The starting design was a nanobody (VHH) modelled against a MoaD/ThiS family protein from Clostridia. All structures and outcomes described here were computed predictions, and none was tested experimentally.

Target sequence: MRVNVHFYADGIDMFVPGAKFGEKVQVDVPSDSTVGDVLKQLGIPVNVFTLVVNGKVTTSEKKCSENDTIYLLEAVNGA

Starting design: EVQLVESGGGLVQAGGSLRLSCVASGITSNFEAAAWYRQPPGNERDWVATIIEEVEIYADSVKGRFTVSRDNAKNTLYLQMNSLEPEDTATYYCWDYRRKIWGQGTLVTVSS

The predicted pose of the binder on its target:
């Protein structure tokens, strides 16, 4: 199963060397994989970034489908 | 230096509509990832909506009433607000995920 991951946060390069804001990658995962499984394969912690799939904020427990896009966003809580 | 400037706020009756604008200046970058937040009087900023590429996501409290959009040629982010309620009263801010900057805000007051 192929899943797309799009990076829209700073700090991803701490986990994925050389990753830049706006970068897009494809990941091949087993057909029953979750968002968390995809992030784990990339070396990305599951609770650092806001996760968006299919137009909804979601959790790492959401099951992926073929050609899903996972958006990683900066978690904005206000200063 | 990049600046974000919100506009379009004002006083509107419940059930009414407003369209907010947020103009980015100082660079030619697009709003690939941007959001609207609002701060009700005496409260913290709450997330309202985000636009990423062609995907729009909304807080449950505004879903179906508000629409976020953008015009990259004008470096402008929009928030169309319909069926306004008094609980929507707040200062509305735009947020640029790439640059981590806020606008100065535009006040929306919804009267019953």
């Amino acid at each position: 199963m192929r899943v797309n991951v799009h990076f829209y946060a700073d700090g991803i390069d701490m986990f994925v060397p050389g990753a830049k804001f706006g970068e897009k990658v494809q990941v091949d995962v087993p057909s029953d994989s979750t968002v968390g499984d995809v992030l784990k394969q990339l070396g990305i912690p599951v609770n650092v970034f806001t996760l968006v799939v299919n137009g909804k904020v979601t959790t790492s427990e959401k099951k992926c489908s073929e050609n899903d896009t996972i958006y990683l966003l900066e978690a904005v809580n206000g200063a | 230096e990049v600046q974000l400037v919100e506009s379009g706020g004002g006083l509107v009756q419940a059930g009414g509509s407003l369209r907010l604008s947020c103009v980015a200046s100082g660079i030619t970058s697009n709003f690939e990832a941007a959001a609207w937040y609002r701060q009700p009087p005496g409260n913290e900023r709450d997330w309202v909506a985000t636009i990423i590429e062609e995907v729009e996501i909304y807080a449950d409290s505004v879903k179906g009433r508000f629409t976020v959009s953008r015009d990259n040629a004008k470096n402008t982010l929009y928030l169309q607000m319909n069926s306004l309620e008094p609980e929507d009263t707040a200062t509305y801010y735009c947020w640029d995920y790439r640059r981590k900057i806020w606008g100065q805000g535009t006040l929306v007051t919804v009267s019953s």

Residues are numbered sequentially along each chain, not by an antibody scheme. In the binder's CDR2, E53 hydrogen-bonded to target H6, Y8 and Y71 and formed a salt bridge with target K24, while I52, V55 and I57 made packing contacts nearby. Binder A33, in CDR1, lay against target Y8. In CDR3, Y97 and R98 met target F21, and K100 paired with target D10 and E74. Binder Y37, W95 and W102 gathered around target V76. Each variant was made from the best design so far, the parent, and its swaps, all in the binder, were kept only if it outperformed that parent.

## Variant 1

I52V, I57T and Y97E were predicted to weaken binding. The parent's isoleucines covered target residues including Y8, Y71 and V52, and its Y97 rested on target F21 and L73. No reliable pose emerged, but two more polar side chains may have suited these largely nonpolar surfaces poorly.

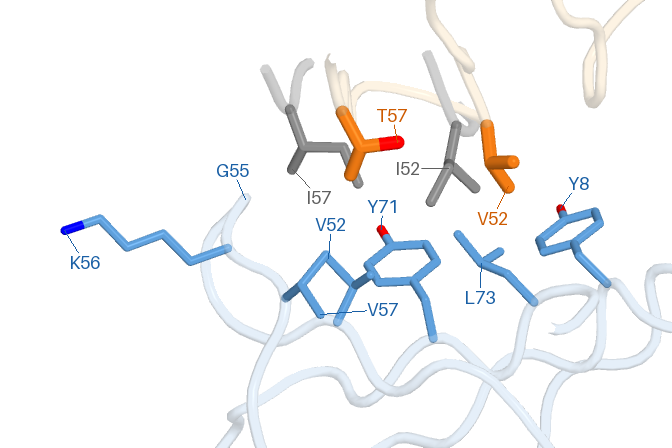
I52V and I57T near target Y8, V52 and Y71, with old side chains gray, new ones orange and target residues blue. Dashes in these pictures mark polar contacts in a single prediction; a bond that most other predictions lack is treated as absent in the text.

## Variant 2

With A33E, V55I and K100R, predicted affinity was much lower. Binder A33 and V55 had touched target Y8 and Y71, respectively. The variant could not be placed with confidence, so crowding of that Y8 by a larger, charged glutamate remained only a plausible cause.

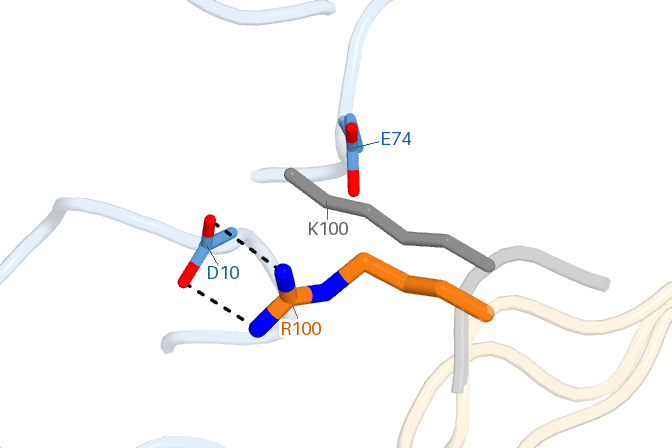
K100R beside target D10 and E74.

## Variant 3

The CDR2 swaps I52M and V55E were predicted to impair binding. Both original side chains were branched and nonpolar and leaned on target Y71. A flexible methionine and a carboxylate might have fitted that ring less well, although their contacts were unresolved.

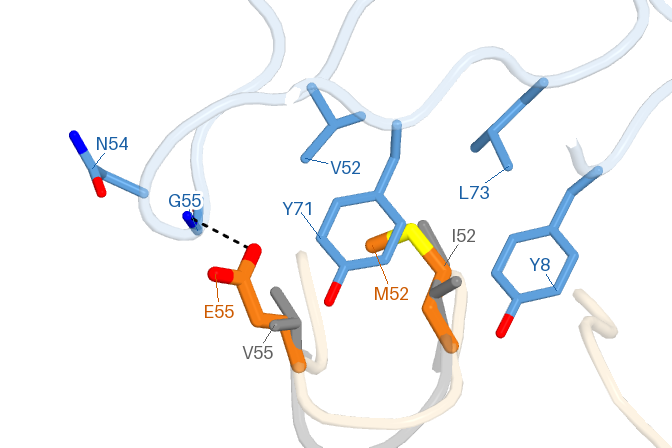
I52M and V55E near target Y8, Y71 and L73.

## Variant 4

A33P, E53I and R98K were predicted to destabilize the complex greatly. No dependable arrangement was found. Isoleucine could supply neither the side-chain hydrogen bonds nor the salt bridge of binder E53, and proline may also have strained CDR1.

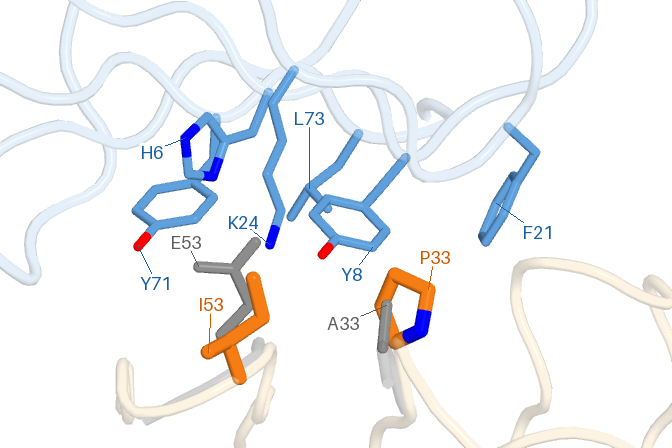
E53I and A33P laid onto the parent's pose, near target H6, Y8, K24 and Y71.

## Variant 5

After E53L, R98Y and K100Q, predicted affinity fell sharply. The swaps removed the charges that had paired binder E53 with target K24 and binder K100 with target D10 and E74. Losing both polar anchors may explain why the binder had no well-defined position.

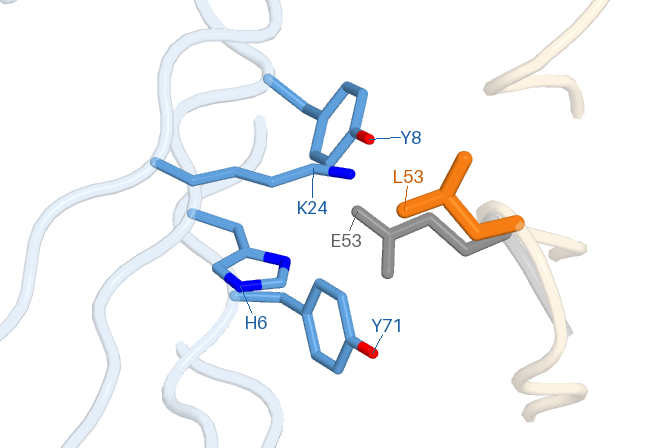
E53L laid onto the parent's pose, near target H6, Y8, K24 and Y71.

## Variant 6

Y97W and R98P were predicted to weaken binding considerably. Both of these CDR3 positions had contacted target F21. The new geometry was uncertain, but a bulkier ring next to a backbone-restricting proline could have distorted the loop.

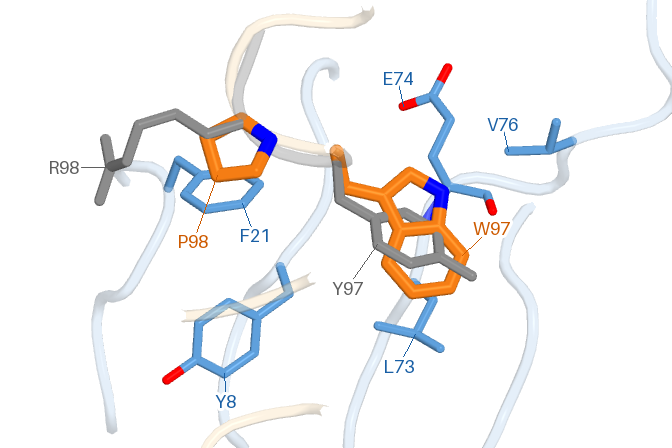
Y97W and R98P laid onto the parent's pose, near target F21 and L73.

## Variant 7

T50G with Y97K gave a far lower predicted affinity. Binder T50 had only grazed target L73, whereas Y97 lay against target F21 and L73. No trustworthy pose was obtained; lysine lacked the flat aromatic face, and glycine may have loosened CDR2.

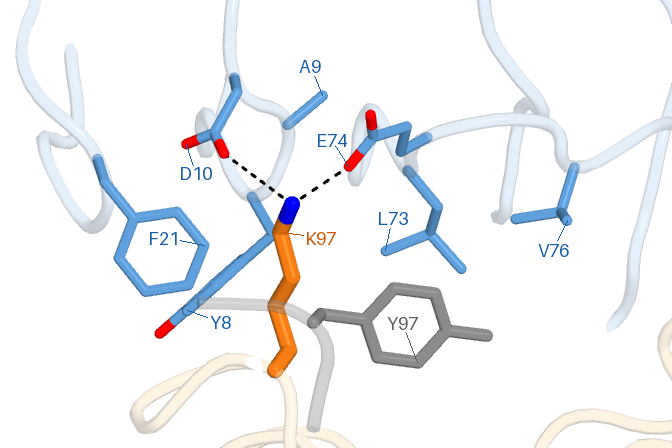
Y97K near target F21, L73 and E74.

## Variant 8

F31L, I52V and I57V were predicted to strengthen binding, and this variant became the parent. Binder V52 kept the contacts with target Y8, Y71 and L73, and binder V57 those with target V52, G55 and K56. Binder Y97 also gained a contact with target E74, while position 31 had no persistent contact before or after. The valines, each a carbon shorter, perhaps let the binder seat more comfortably.

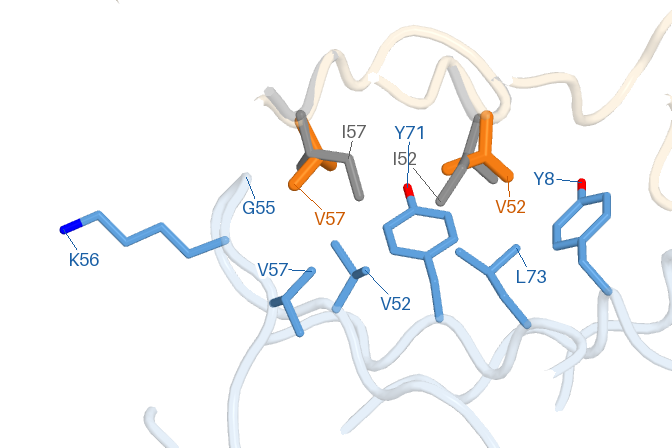
I57V and I52V near target Y8, V52, G55, K56, Y71 and L73.

## Variant 9

V52I and V57I, which restored both isoleucines, were predicted to impair binding. Binder position 52 kept its partners, but I57 touched only target V52, losing G55 and K56. Because binder L31 stayed in place, the comparison supported a benefit from the valine pair, without separating the two.

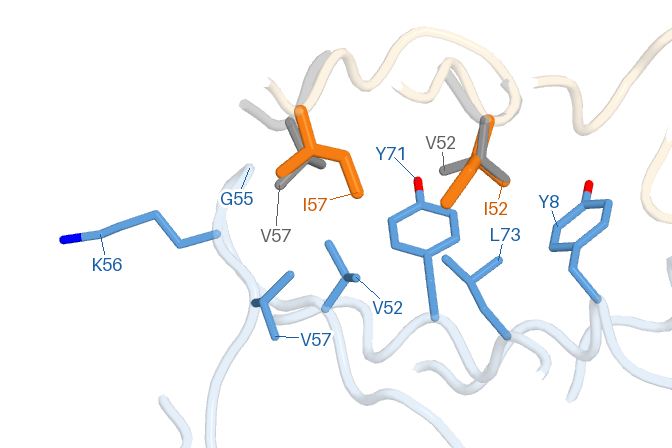
V57I and V52I near target Y8, V52, G55, K56 and Y71.

## Variant 10

Predicted affinity dropped steeply with A33D, E53F and R98M. Phenylalanine could not reproduce the polar network of binder E53, and aspartate put a charge where alanine had met target Y8. Either could have contributed, but the binding mode was unresolved.

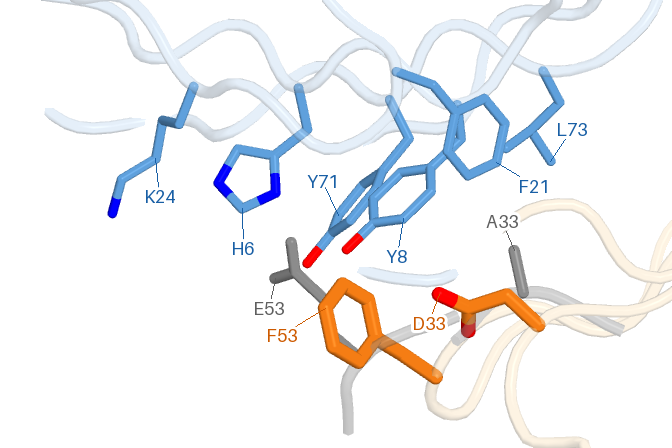
E53F and A33D near target H6, Y8, K24 and Y71.

## Variant 11

E32G, V57Q and W95L were predicted to destabilize the complex severely. In the parent, E32 touched target Y8, V57 lay by target G55 and K56, and W95 met target V76. Shrinking two side chains and making the other polar probably cost packing, though no credible pose confirmed this.

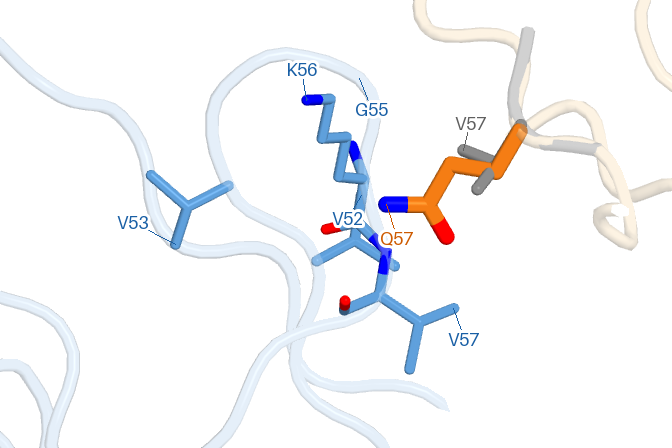
V57Q laid onto the parent's pose, near target V52, G55 and K56.

## Variant 12

For A33P, E56D and Y97R, predicted affinity was much lower. Binder E56 had only brushed target G55, so likelier causes were the proline beside target Y8 or the loss of the tyrosine ring from target F21, L73 and E74. The new contacts could not be assigned.

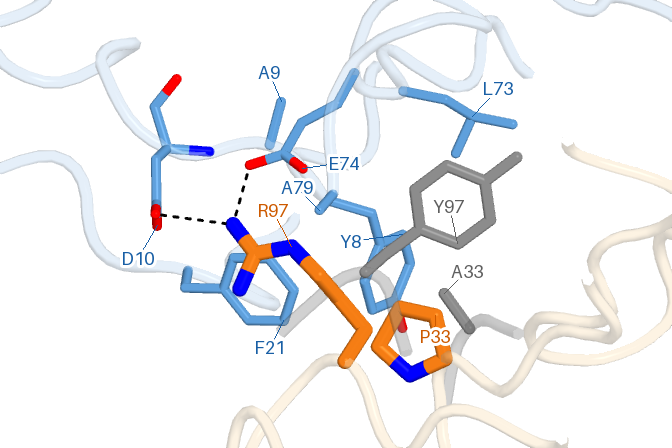
Y97R and A33P near target Y8, F21, L73 and E74.

## Variant 13

W95M and K100Y were predicted to impair binding heavily. The binder lost an indole from beside target V76 and the positive charge that had bridged target D10 and E74. Its placement became uncertain, and either loss may have mattered.

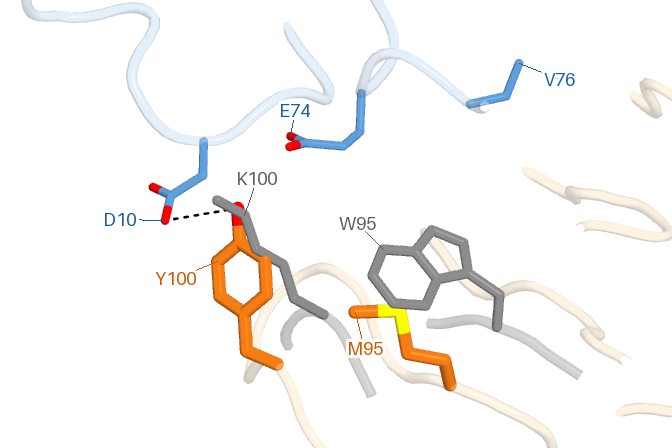
K100Y and W95M near target D10, E74 and V76.

## Variant 14

E32T, Y97F and R98M were predicted to weaken binding greatly. In the parent, E32 met target Y8, and Y97 and R98 shared target F21. Keeping a ring at position 97 did not secure a reliable pose, suggesting a role for the tyrosine hydroxyl or for either charged side chain.

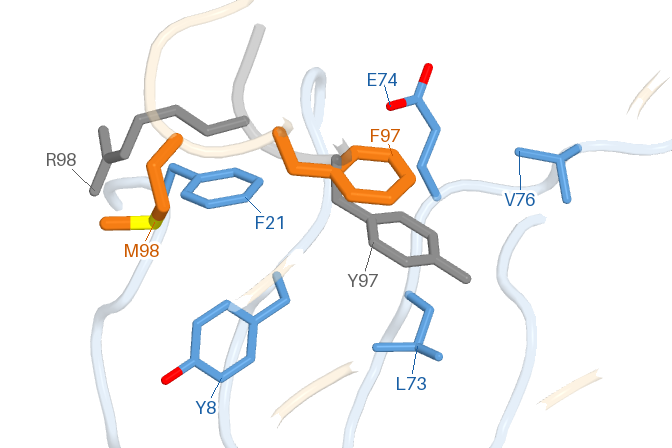
Y97F and R98M near target F21, L73 and E74.

## Variant 15

With T50V and K100R, predicted affinity was higher, and both swaps were carried forward. Binder V50, like the threonine, only skimmed target L73. Binder R100 still lay against target D10 and E74 but kept a salt bridge only to E74. The contacts did not explain the gain, and neither swap was tested alone.

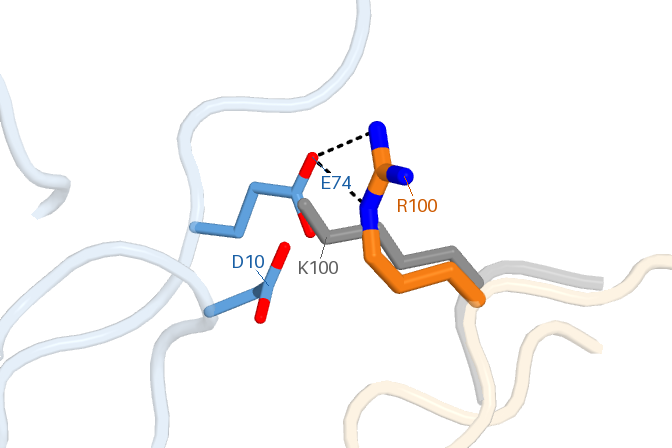
K100R beside target D10 and E74.

## Variant 16

Y97R and R100I were predicted to destabilize the complex markedly. The binder gave up its ring against target F21 and L73 and its salt bridge to target E74. Arginine at position 97 apparently could not compensate, and no clear pose remained.

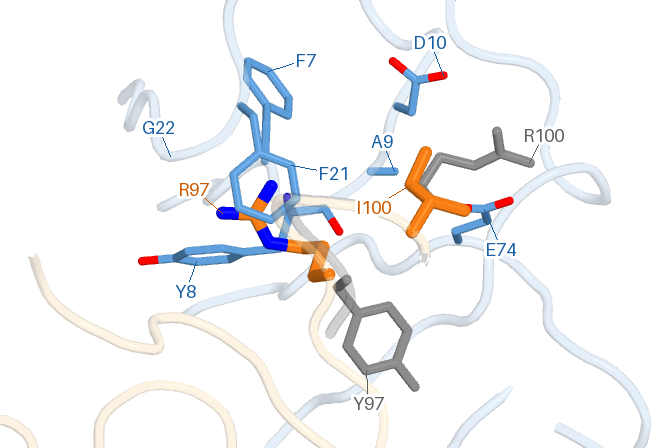
Y97R and R100I laid onto the parent's pose, near target D10, F21 and E74.

## Variant 17

A33I and V57N lowered predicted affinity substantially. Binder I33 reached beyond target Y8 to Y71 and L73, and N57 hydrogen-bonded to the backbone of target G55 and V57. However, the binder shifted: its V52 left target Y8 for target V52 and G55, and its E53 lost the hydrogen bond to target H6. The new contacts seemed to have displaced more valuable ones.

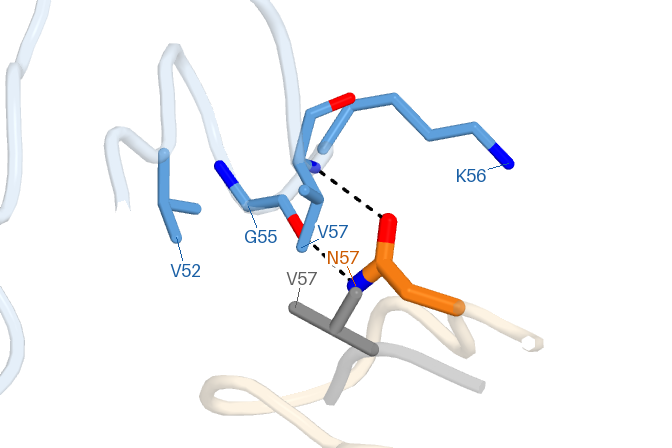
V57N near target V52, G55, K56 and V57.

## Variant 18

N30G, E32I and V55T were predicted to impair binding strongly. Binder position 30 still made no lasting contact, I32 touched target Y8 as the glutamate had, and T55 kept its contact with target Y71 while adding a hydrogen bond. These contacts left the loss unexplained.

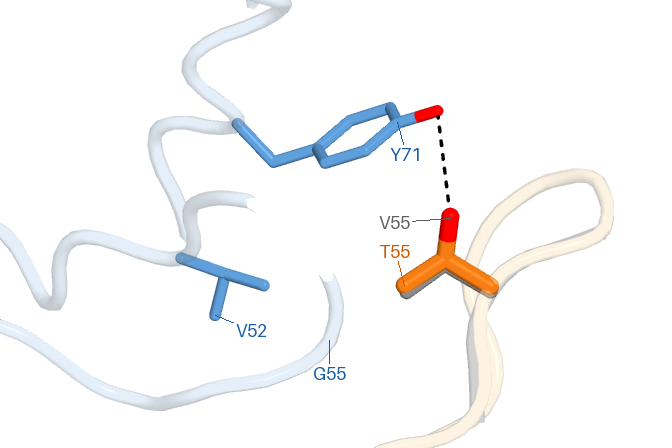
V55T near target V52, G55 and Y71.

## Variant 19

With E32K and V55T, predicted affinity was far lower. The swaps reversed a charge beside target Y8 and introduced a hydroxyl by target Y71, and the pose was indeterminate. As in variant 18, binder positions 32 and 55 changed together, so their effects could not be separated.

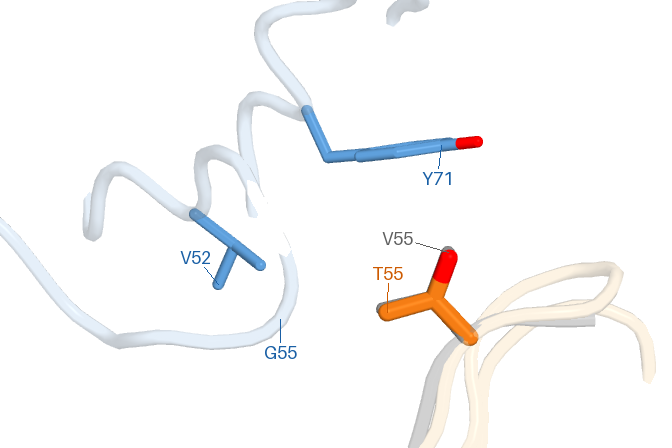
V55T laid onto the parent's pose, near target V52, G55 and Y71.

## Final design

The best design was variant 15, which carried F31L, T50V, I52V, I57V and K100R. Its predicted affinity was much higher than that of the starting design, and its interface was modelled with moderate confidence.

Final sequence: EVQLVESGGGLVQAGGSLRLSCVASGITSNLEAAAWYRQPPGNERDWVAVIVEEVEVYADSVKGRFTVSRDNAKNTLYLQMNSLEPEDTATYYCWDYRRRIWGQGTLVTVSS

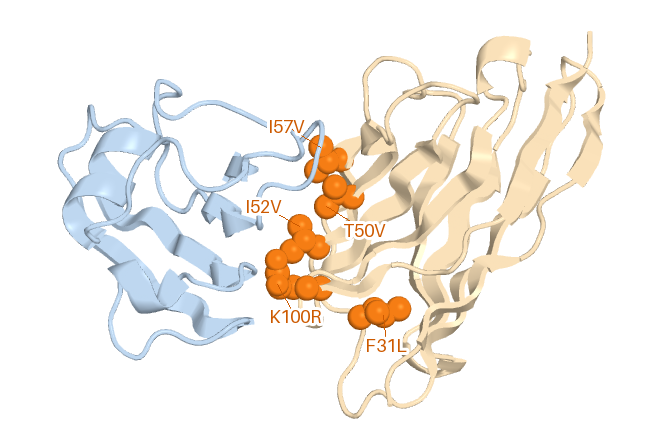
The final complex, with the target pale blue, the binder pale orange and side chains differing from the start as orange spheres.

The predictions favored a binder with glutamate at 53 to engage target H6, Y8, K24 and Y71, flanked by compact nonpolar side chains: alanine at 33 and valines at 52, 55 and 57. In CDR3, they favored Y97 and R98 against target F21, a positive residue at 100 facing target D10 and E74, and W95 on target V76 alongside the unvaried framework residues Y37 and W102.

Variants fared worse when they replaced binder E32, E53, W95, Y97 or R98, enlarged A33, neutralized position 100, or made 55 or 57 polar, even where a hydrogen bond was gained. Because swaps always came in groups, these preferences were inferences. Overall, the predicted gains came from conservative changes that left the polar network and the aromatic contacts in place.